# Fitting a minibinder to a putative restriction endonuclease domain

The target is a putative restriction endonuclease domain-containing protein. Its binding site combines a largely hydrophobic helix face with an exposed strand edge.

Target sequence: MDYAKMRAIAEELGVYAERLEGSWSVEIGPSGPILAMMCPSKRHEGTVRRICKQLDEQLPATHPGYICANGPEIEHPSIGRMRRPDAVVIPEVVLDEEGLAVDAAQVLAVIEIVSPSNPENDYVEKLSEYPAMGIEHYLIVDPRKGTIEVHSEPCGTHYGEKEPYIFGDQVSLGPWTVDTSEFRRYGKPDRR

Starting binder, 63 residues: MELRIKLDGDKLVEAIITVDDPSWPQWRKALDILIPLLAQFPGYPYIITLNVERKELRVRNTR

Folding the sequences together gives this model.
């Protein structure tokens, strides 16, 4: 099935999801459209906000006109993918344009926060997809473990560089620094 | 159209509905069967995939 047909189905799925209880997101993965229940915690949302605030403070000096936007879908029709990362670094004017998703060619960086309920396999797929989209920087924050990974230098379906960090570090994300001293781990499940 | 369900106690682990073709009318019919089923189980986060090649609508519990 070509991307245009999958994209049309994903749009119908989004309209369908508006009638459902809760909050749902639509993506297009390797097998087709995905409808996923969104269950963000306060700590997940707080982590996204802390990253976006710090990037927005630095972007005027490094990339004038760019912002850290939380929540837009991004797409790459040639590889046949549409994803909704937690945040993206894009030109602000792109948000004023008509259209459903941001073209991945406009995306400088992607930020993903691992949710307590997200399947681990979703991040494995994105590790090959985001470099194939040509996205220069991919920040993965895992509040379950208190760990961070920065991937850079996209080459085909792989990033050529990987730098690990832990919560508390000053994280180098391309030309930007993210202070993670206020990042919080998720609480452990309580069986007592 | 065939429905398969996997349970672990009272939790829905997985449900799979096969469709005759990967068109929106078929996917919508499968969703109309599946969504009410999900309402009968505890409110776990779910991911629903529409696998075009296998012609399967699959729900999984993400816990």
């Amino acid at each position: 099935m070509d991307y245009a047909k999958m994209r049309a189905i994903a749009e119908e799925l989004g309209v369908y999801a508006e009638r459902l209880e809760g909050s749902w997101s639509v993506e297009i993965g390797p097998s087709g459209p995905i409808l996923a229940m969104m269950c963000p915690s306060k700590r997940h949302e707080g982590t996204v906000r802390r990253i976006c605030k710090q990037l927005d403070e630095q972007l005027p000096a490094t990339h004038p006109g760019y912002i850290c936007a939380n929540g837009p879908e991004i797409e790459h029709p040639s590889i046949g993918r549409m994803r909704r990362p937690d945040a993206v670094v894009i030109p602000e004017v792109v948000l004023d344009e008509e259209g459903l998703a941001v073209d991945a060619a406009q995306v400088l960086a992607v930020i993903e926060i691992v949710s307590p309920s997200n399947p681990e396999n979703d991040y494995v797929e994105k590790l090959s997809e985001y470099p194939a989209m040509g996205i220069e920087h991919y920040l993965i924050v895992d509040p379950r473990k208190g760990t961070i990974e920065v991937h850079s230098e996209p080459c085909g379906t792989h990033y050529g560089e990987k730098e690990p960090y832990i919560f508390g570090d000053q994280v180098s994300l391309g030309p930007w620094t993210v202070d993670t001293s206020e990042f919080r781990r998720y609480g452990k499940p309580d069986r007592r | 159209m065939e429905l398969r369900i996997k349970l672990d106690g009272d939790k829905l682990v997985e449900a799979i509905i096969t469709v005759d073709d990967p068109s929106w009318p078929q996917w919508r019919k499968a969703l109309d069967i599946l969504i009410p089923l999900l309402a009968q189980f505890p409110g776990y986060p779910y991911i629903i995939t529409l696998n075009v090649e296998r012609k399967e609508l699959r729900v999984r519990n993400t816990r």

Nothing here is measured experimentally; all structures and binding effects are computational predictions.

The binder's first helix lies against target I9, E12, L13, Y16 and L20, while its third strand forms backbone hydrogen bonds with target P33, L35 and M37. Residues belong to the binder unless marked as the target's. Each mutant is made from, and compared with, the baseline, meaning the best design so far.

## The helix face and the strand edge

Would W27->L/L31->Y be a stronger or a weaker candidate for binding?

Prediction: Weaker, it seems. W27 rests on target I9 and L31 on target Y16. Neither replacement keeps a steady contact, and the binder sits differently, suggesting that shape matters here as well as hydrophobicity.

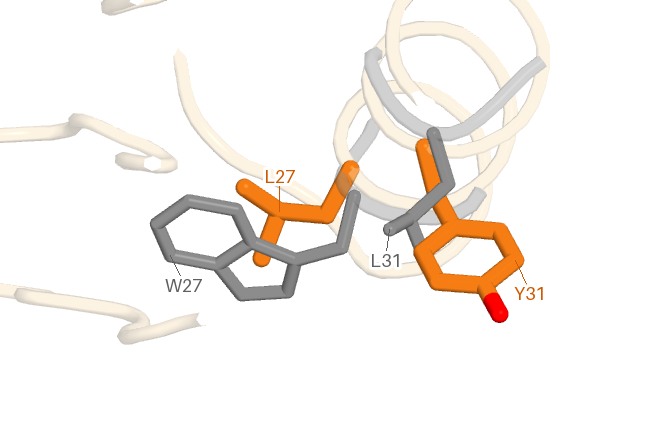
W27->L/L31->Y, with the old binder overlaid on the new pose, old side chains gray and new ones orange; target residues, blue elsewhere, are too distant to draw. Dashes in these pictures mark polar contacts in a single prediction; only those that persist from model to model count as bonds in the text.

If L50->Y/N51->Q were made, would predicted binding suffer?

Prediction: Yes, severely. L50 fits against target L13 and P33, and N51 hydrogen-bonds to target S31. The mutant cannot be placed reliably, perhaps because the larger side chains crowd the strand pairing.

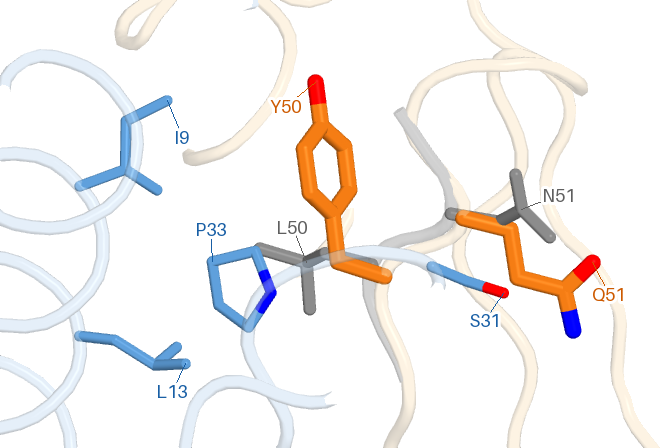
L50->Y/N51->Q, overlaid on the baseline pose, with target I9, L13, S31 and P33.

In the model, does R28->F/D32->M tighten or loosen the complex?

Prediction: It loosens it. R28 leans on target Y16, and D32 hydrogen-bonds to that tyrosine. In the mutant's altered pose, F28 has no steady contact and M32 only grazes target Y16. These losses apparently outweigh removing a positive charge near target R19.

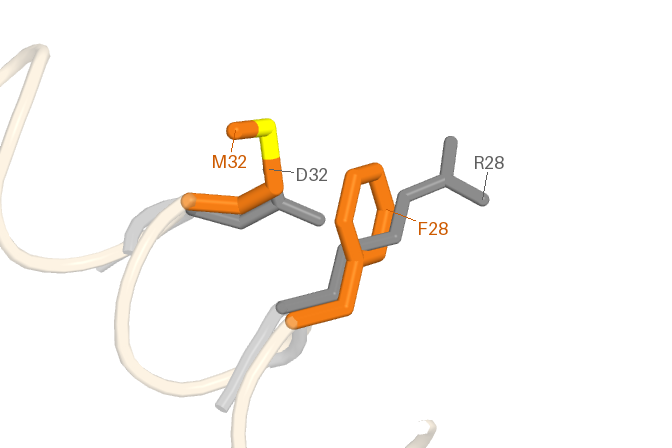
R28->F/D32->M, with the old binder overlaid on the new pose.

Is D32->V/P45->V expected to be affinity-enhancing, affinity-reducing or neutral?

Prediction: Strongly affinity-reducing. Valine cannot reproduce D32's hydrogen bond to target Y16, and it may relax the loop where P45 meets target C39 and S117. No dependable pose emerges.

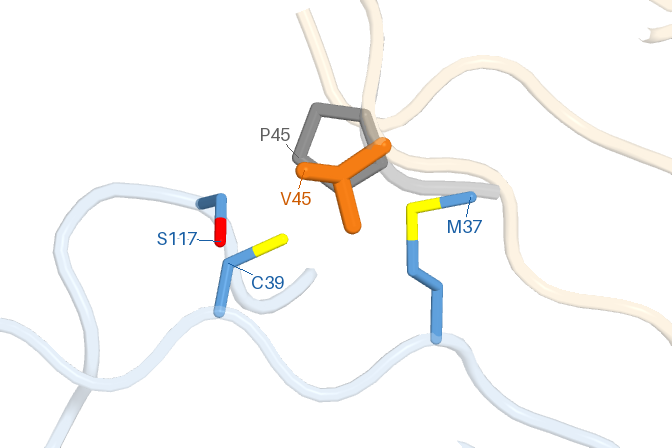
P45->V, overlaid on the baseline pose, with target M37, C39 and S117.

Would L31->K/I35->L be a stronger or a weaker candidate?

Prediction: Weaker, it seems. L31 touches target Y16 and I35 touches target L20; both contacts vanish as the binder shifts. A charged lysine plausibly suits this nonpolar patch poorly, though either replacement could be responsible.

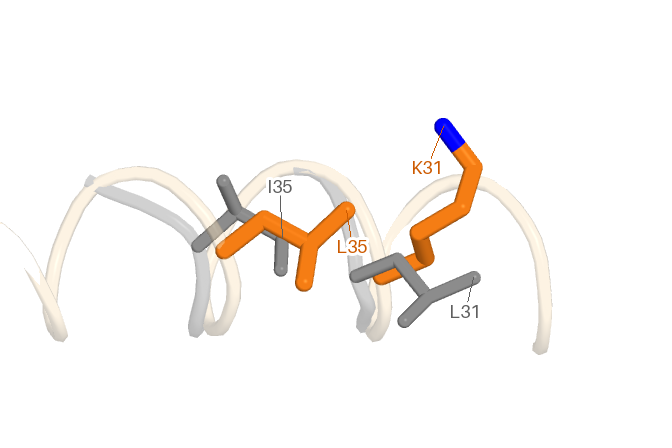
L31->K/I35->L, with the old binder overlaid on the new pose.

If W24->F/I47->T were made, would modelled binding suffer?

Prediction: Yes, greatly. Binder W24 spans target E12, L13 and Y16, while I47 covers target A36. Both replacements offer less nonpolar surface, which may explain why the mutant finds no convincing placement.

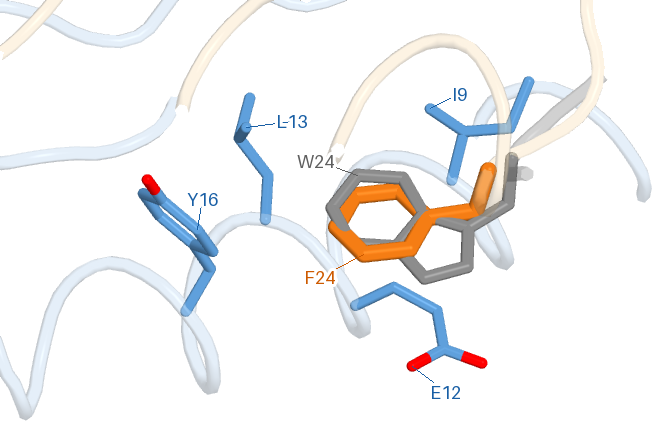
W24->F with target I9, E12, L13 and Y16.

Does L31->M/R60->P tighten or loosen the computed complex?

Prediction: It loosens it considerably, leaving the pose uncertain. In the baseline, L31 contacts target Y16, whereas R60 merely brushes target P119. However, R60 lies in the fourth strand, where proline, lacking a backbone NH, could disturb the binder's own sheet.

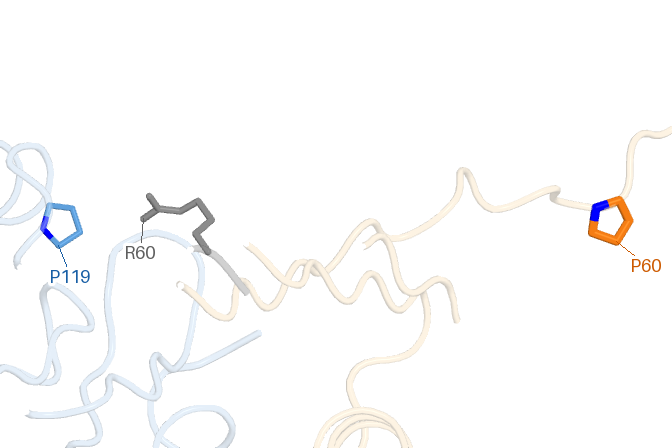
R60->P, overlaid on the baseline pose, with target P119.

## The pairing strand and its neighbours

Is I17->V/N51->D expected to enhance affinity, reduce it or leave it alone?

Prediction: Affinity-enhancing. Position 17, in the second strand, has no steady target contact before or after. D51 stays against target S31 but loses N51's hydrogen bond, so the contacts do not explain the gain. Both replacements enter the baseline.

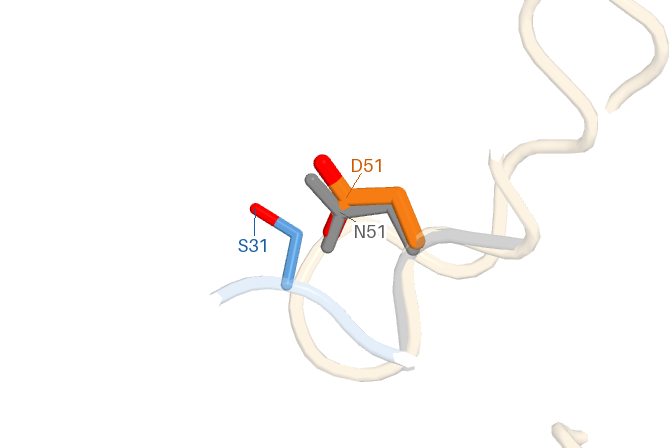
N51->D with target S31.

Would T49->M/L50->Y be a stronger or a weaker candidate?

Prediction: Much weaker, it seems. M49 settles on target I34, which T49 only skims, and W27 gains target L13 and P33. Y50 keeps its backbone bond to target P33 but trades packing on target L13 and P33 for target M1, while D51 leaves target S31. The new contacts seem a poor substitute for leucine's fit.

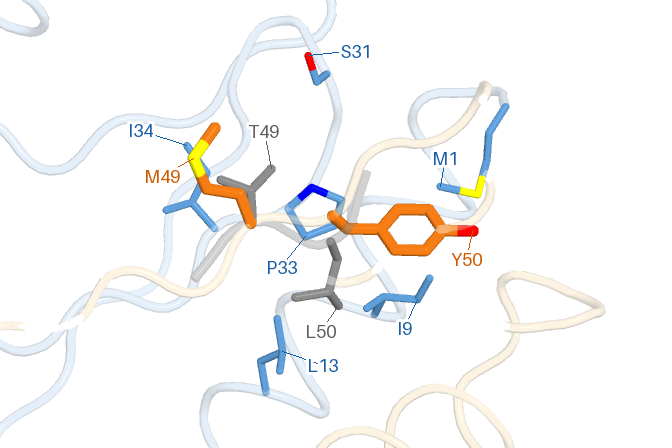
T49->M/L50->Y with target M1, I9, L13, S31, P33 and I34.

If I48->Y/V52->Y were made, would predicted binding suffer?

Prediction: Yes, it would. Y48 retains I48's contacts with target W24 and L35, and Y52 adds target P33 to V52's contacts with target M1 and S31. I35 gains target Y16, but R28 approaches the like-charged target R19. That repulsion, or the cost of burying hydroxyl groups, may contribute.

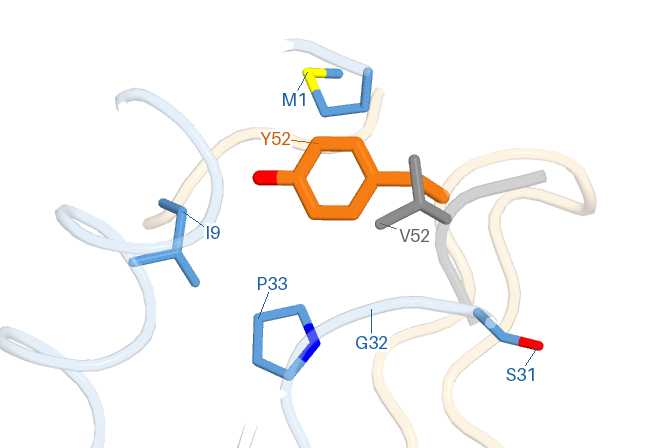
V52->Y with target M1, I9, S31, G32 and P33.

In the model, does L31->S/T49->R tighten or loosen the complex?

Prediction: It loosens it sharply, and no reliable pose remains. Serine lacks the nonpolar bulk that L31 sets against target Y16. Arginine brings a long, charged side chain where T49 lightly touches target S31, P33 and I34. Either could be costly.

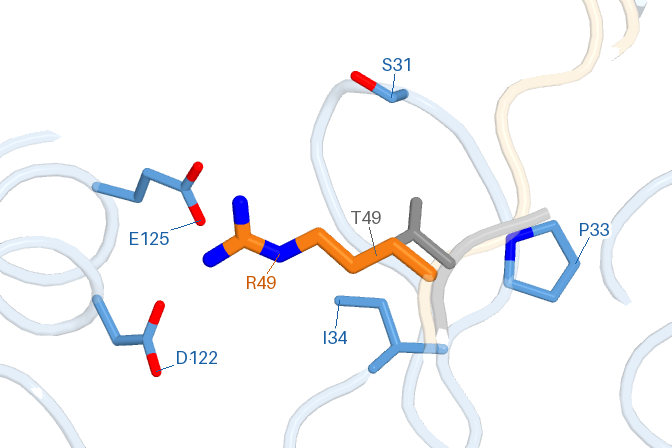
T49->R, overlaid on the baseline pose, with target S31, P33, I34, D122 and E125.

How should the computed effect of I35->F/L50->Y on affinity be classified?

Prediction: Strongly affinity-reducing. Aromatic rings replace the aliphatic side chains that meet target L20, L13 and P33, and the binder's placement becomes uncertain. Tyrosine at 50 has now fared badly with three different partners, which implicates it without isolating it.

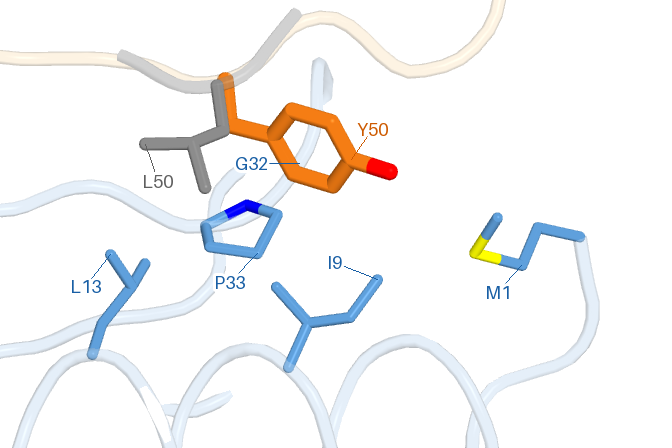
L50->Y with target M1, I9, L13, G32 and P33.

## The hydrophobic centre and the flanking loops

Would K6->Y/L38->I be a stronger or a weaker candidate?

Prediction: Stronger, it seems. In the helix, I38 reaches target W24, whereas L38 has no steady contact. I35 gains target Y16 and P45 loses target M37. Position 6, in the first strand, stays off the interface. Better helix seating is plausible, but the two effects cannot be separated. Both replacements carry forward.

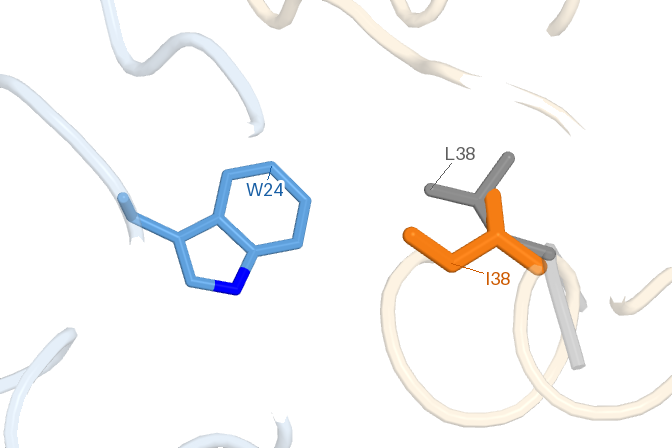
L38->I with target W24.

If W24->F/I35->M were made, would modelled binding suffer?

Prediction: Yes, severely. F24 keeps target E12 and L13, and M35 keeps target L20 while adding target W24. Both positions lose target Y16, suggesting that enclosing this ring matters.

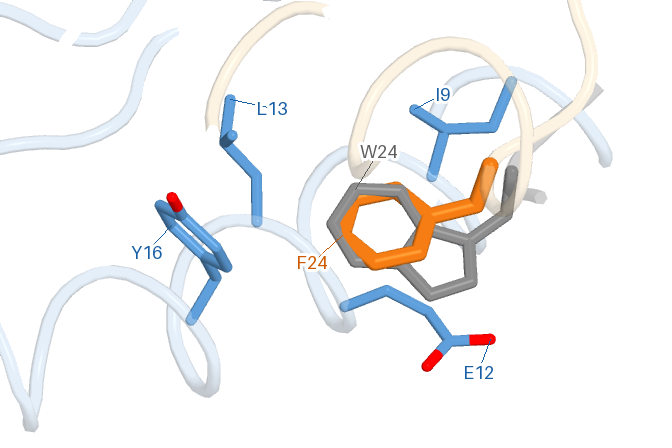
W24->F with target I9, E12, L13 and Y16.

Does P22->A/I47->E tighten or loosen the computed complex?

Prediction: It loosens it. P22 rests on target M1, which A22 scarcely reaches. E47 keeps I47's contact with target I34 but loses target A36, and both P45 and T62 let go of target S117. A carboxylate probably suits this nonpolar stretch of strand poorly.

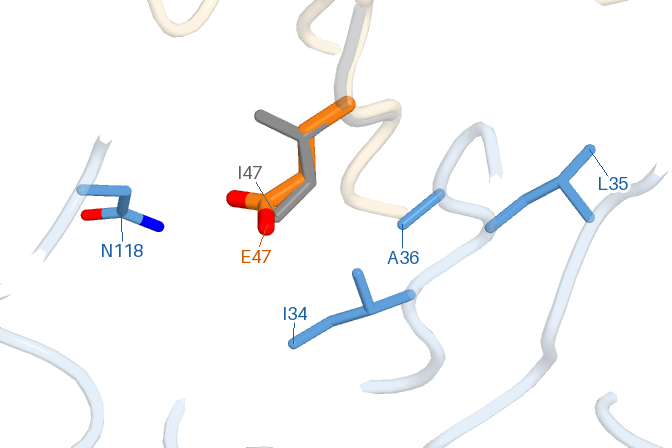
I47->E with target I34, L35, A36 and N118.

Is L31->I/T62->N expected to be affinity-enhancing, affinity-reducing or neutral?

Prediction: Strongly affinity-reducing. I31 still meets target Y16, but I35 no longer does. In the terminal loop, T62's hydrogen bond to the backbone of target S117 gives way to N62 resting on target P119. Either loss may matter.

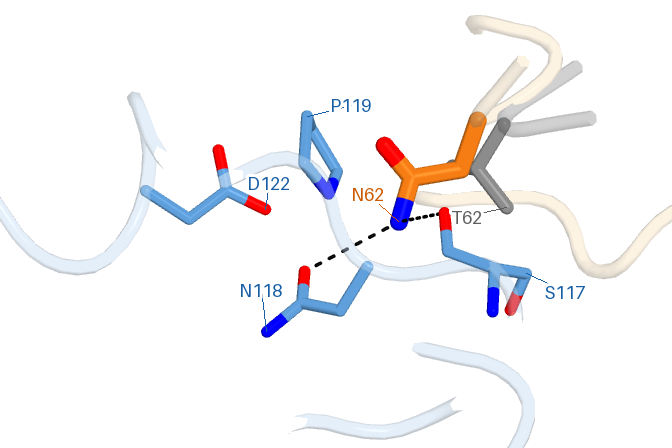
T62->N with target S117, N118, P119 and D122.

Would I35->M/V52->F be a stronger or a weaker candidate?

Prediction: Neither; it seems equivalent, and the baseline stays. Both positions keep their contacts. M35 adds target W24, F52 adds target M6, I9 and P33, and binder W24 gains target I9. More contact does not guarantee a better prediction.

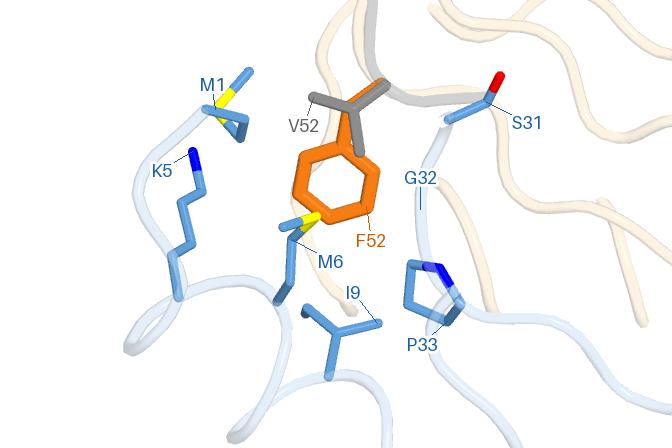
V52->F with target M1, K5, M6, I9, S31, G32 and P33.

If P25->E/I48->F were made, would predicted binding suffer?

Prediction: No, it would improve. Like I48, F48 lies against target W24 and L35 and keeps the backbone bond to the latter, while P45 gains contact with target C39. Position 25 has no steady target contact either way. The ring may fill the space better, or glutamate may favour the start of the helix. Both replacements are kept.

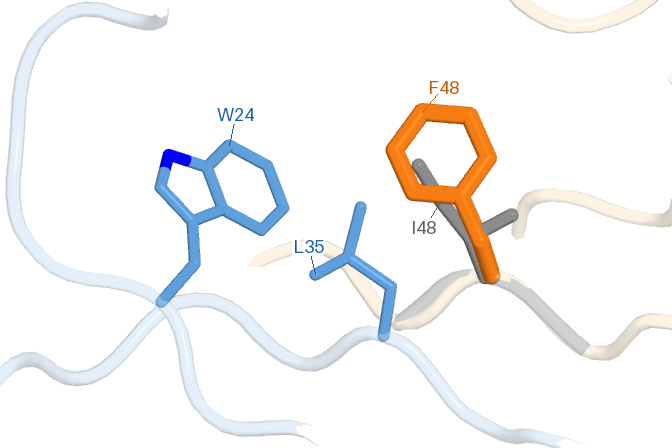
I48->F with target W24 and L35.

## The whole interface

The best design carries K6->Y/I17->V/P25->E/L38->I/I48->F/N51->D. It is predicted to be far better than the start, with a confidently modelled interface.

Its sequence: MELRIYLDGDKLVEAIVTVDDPSWEQWRKALDILIPLIAQFPGYPYIFTLDVERKELRVRNTR

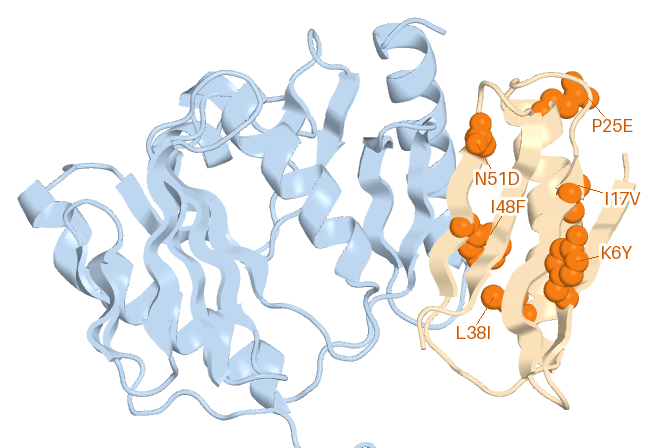
The whole complex, with the target pale blue, the binder pale orange and side chains that differ from the start as orange spheres.

The predictions favour a helix that surrounds target Y16 with W24, R28, L31 and an aliphatic side chain at 35, while D32 supplies a hydrogen bond and W27 covers target I9. They also favour backbone pairing from positions 46, 48, 50 and 52 to target M37, L35, P33 and S31. Along that stretch, the preferred side chains are nonpolar at 47, phenylalanine at 48, leucine at 50 and aspartate at 51. Prolines at 22 and 45 meet the edges of the site.

Because the replacements come in pairs, each individual preference is an inference. With that caution, the predictions argue against tyrosine at 50, a smaller ring at 24, replacing L31 or D32, polar side chains at 47, and proline within the fourth strand.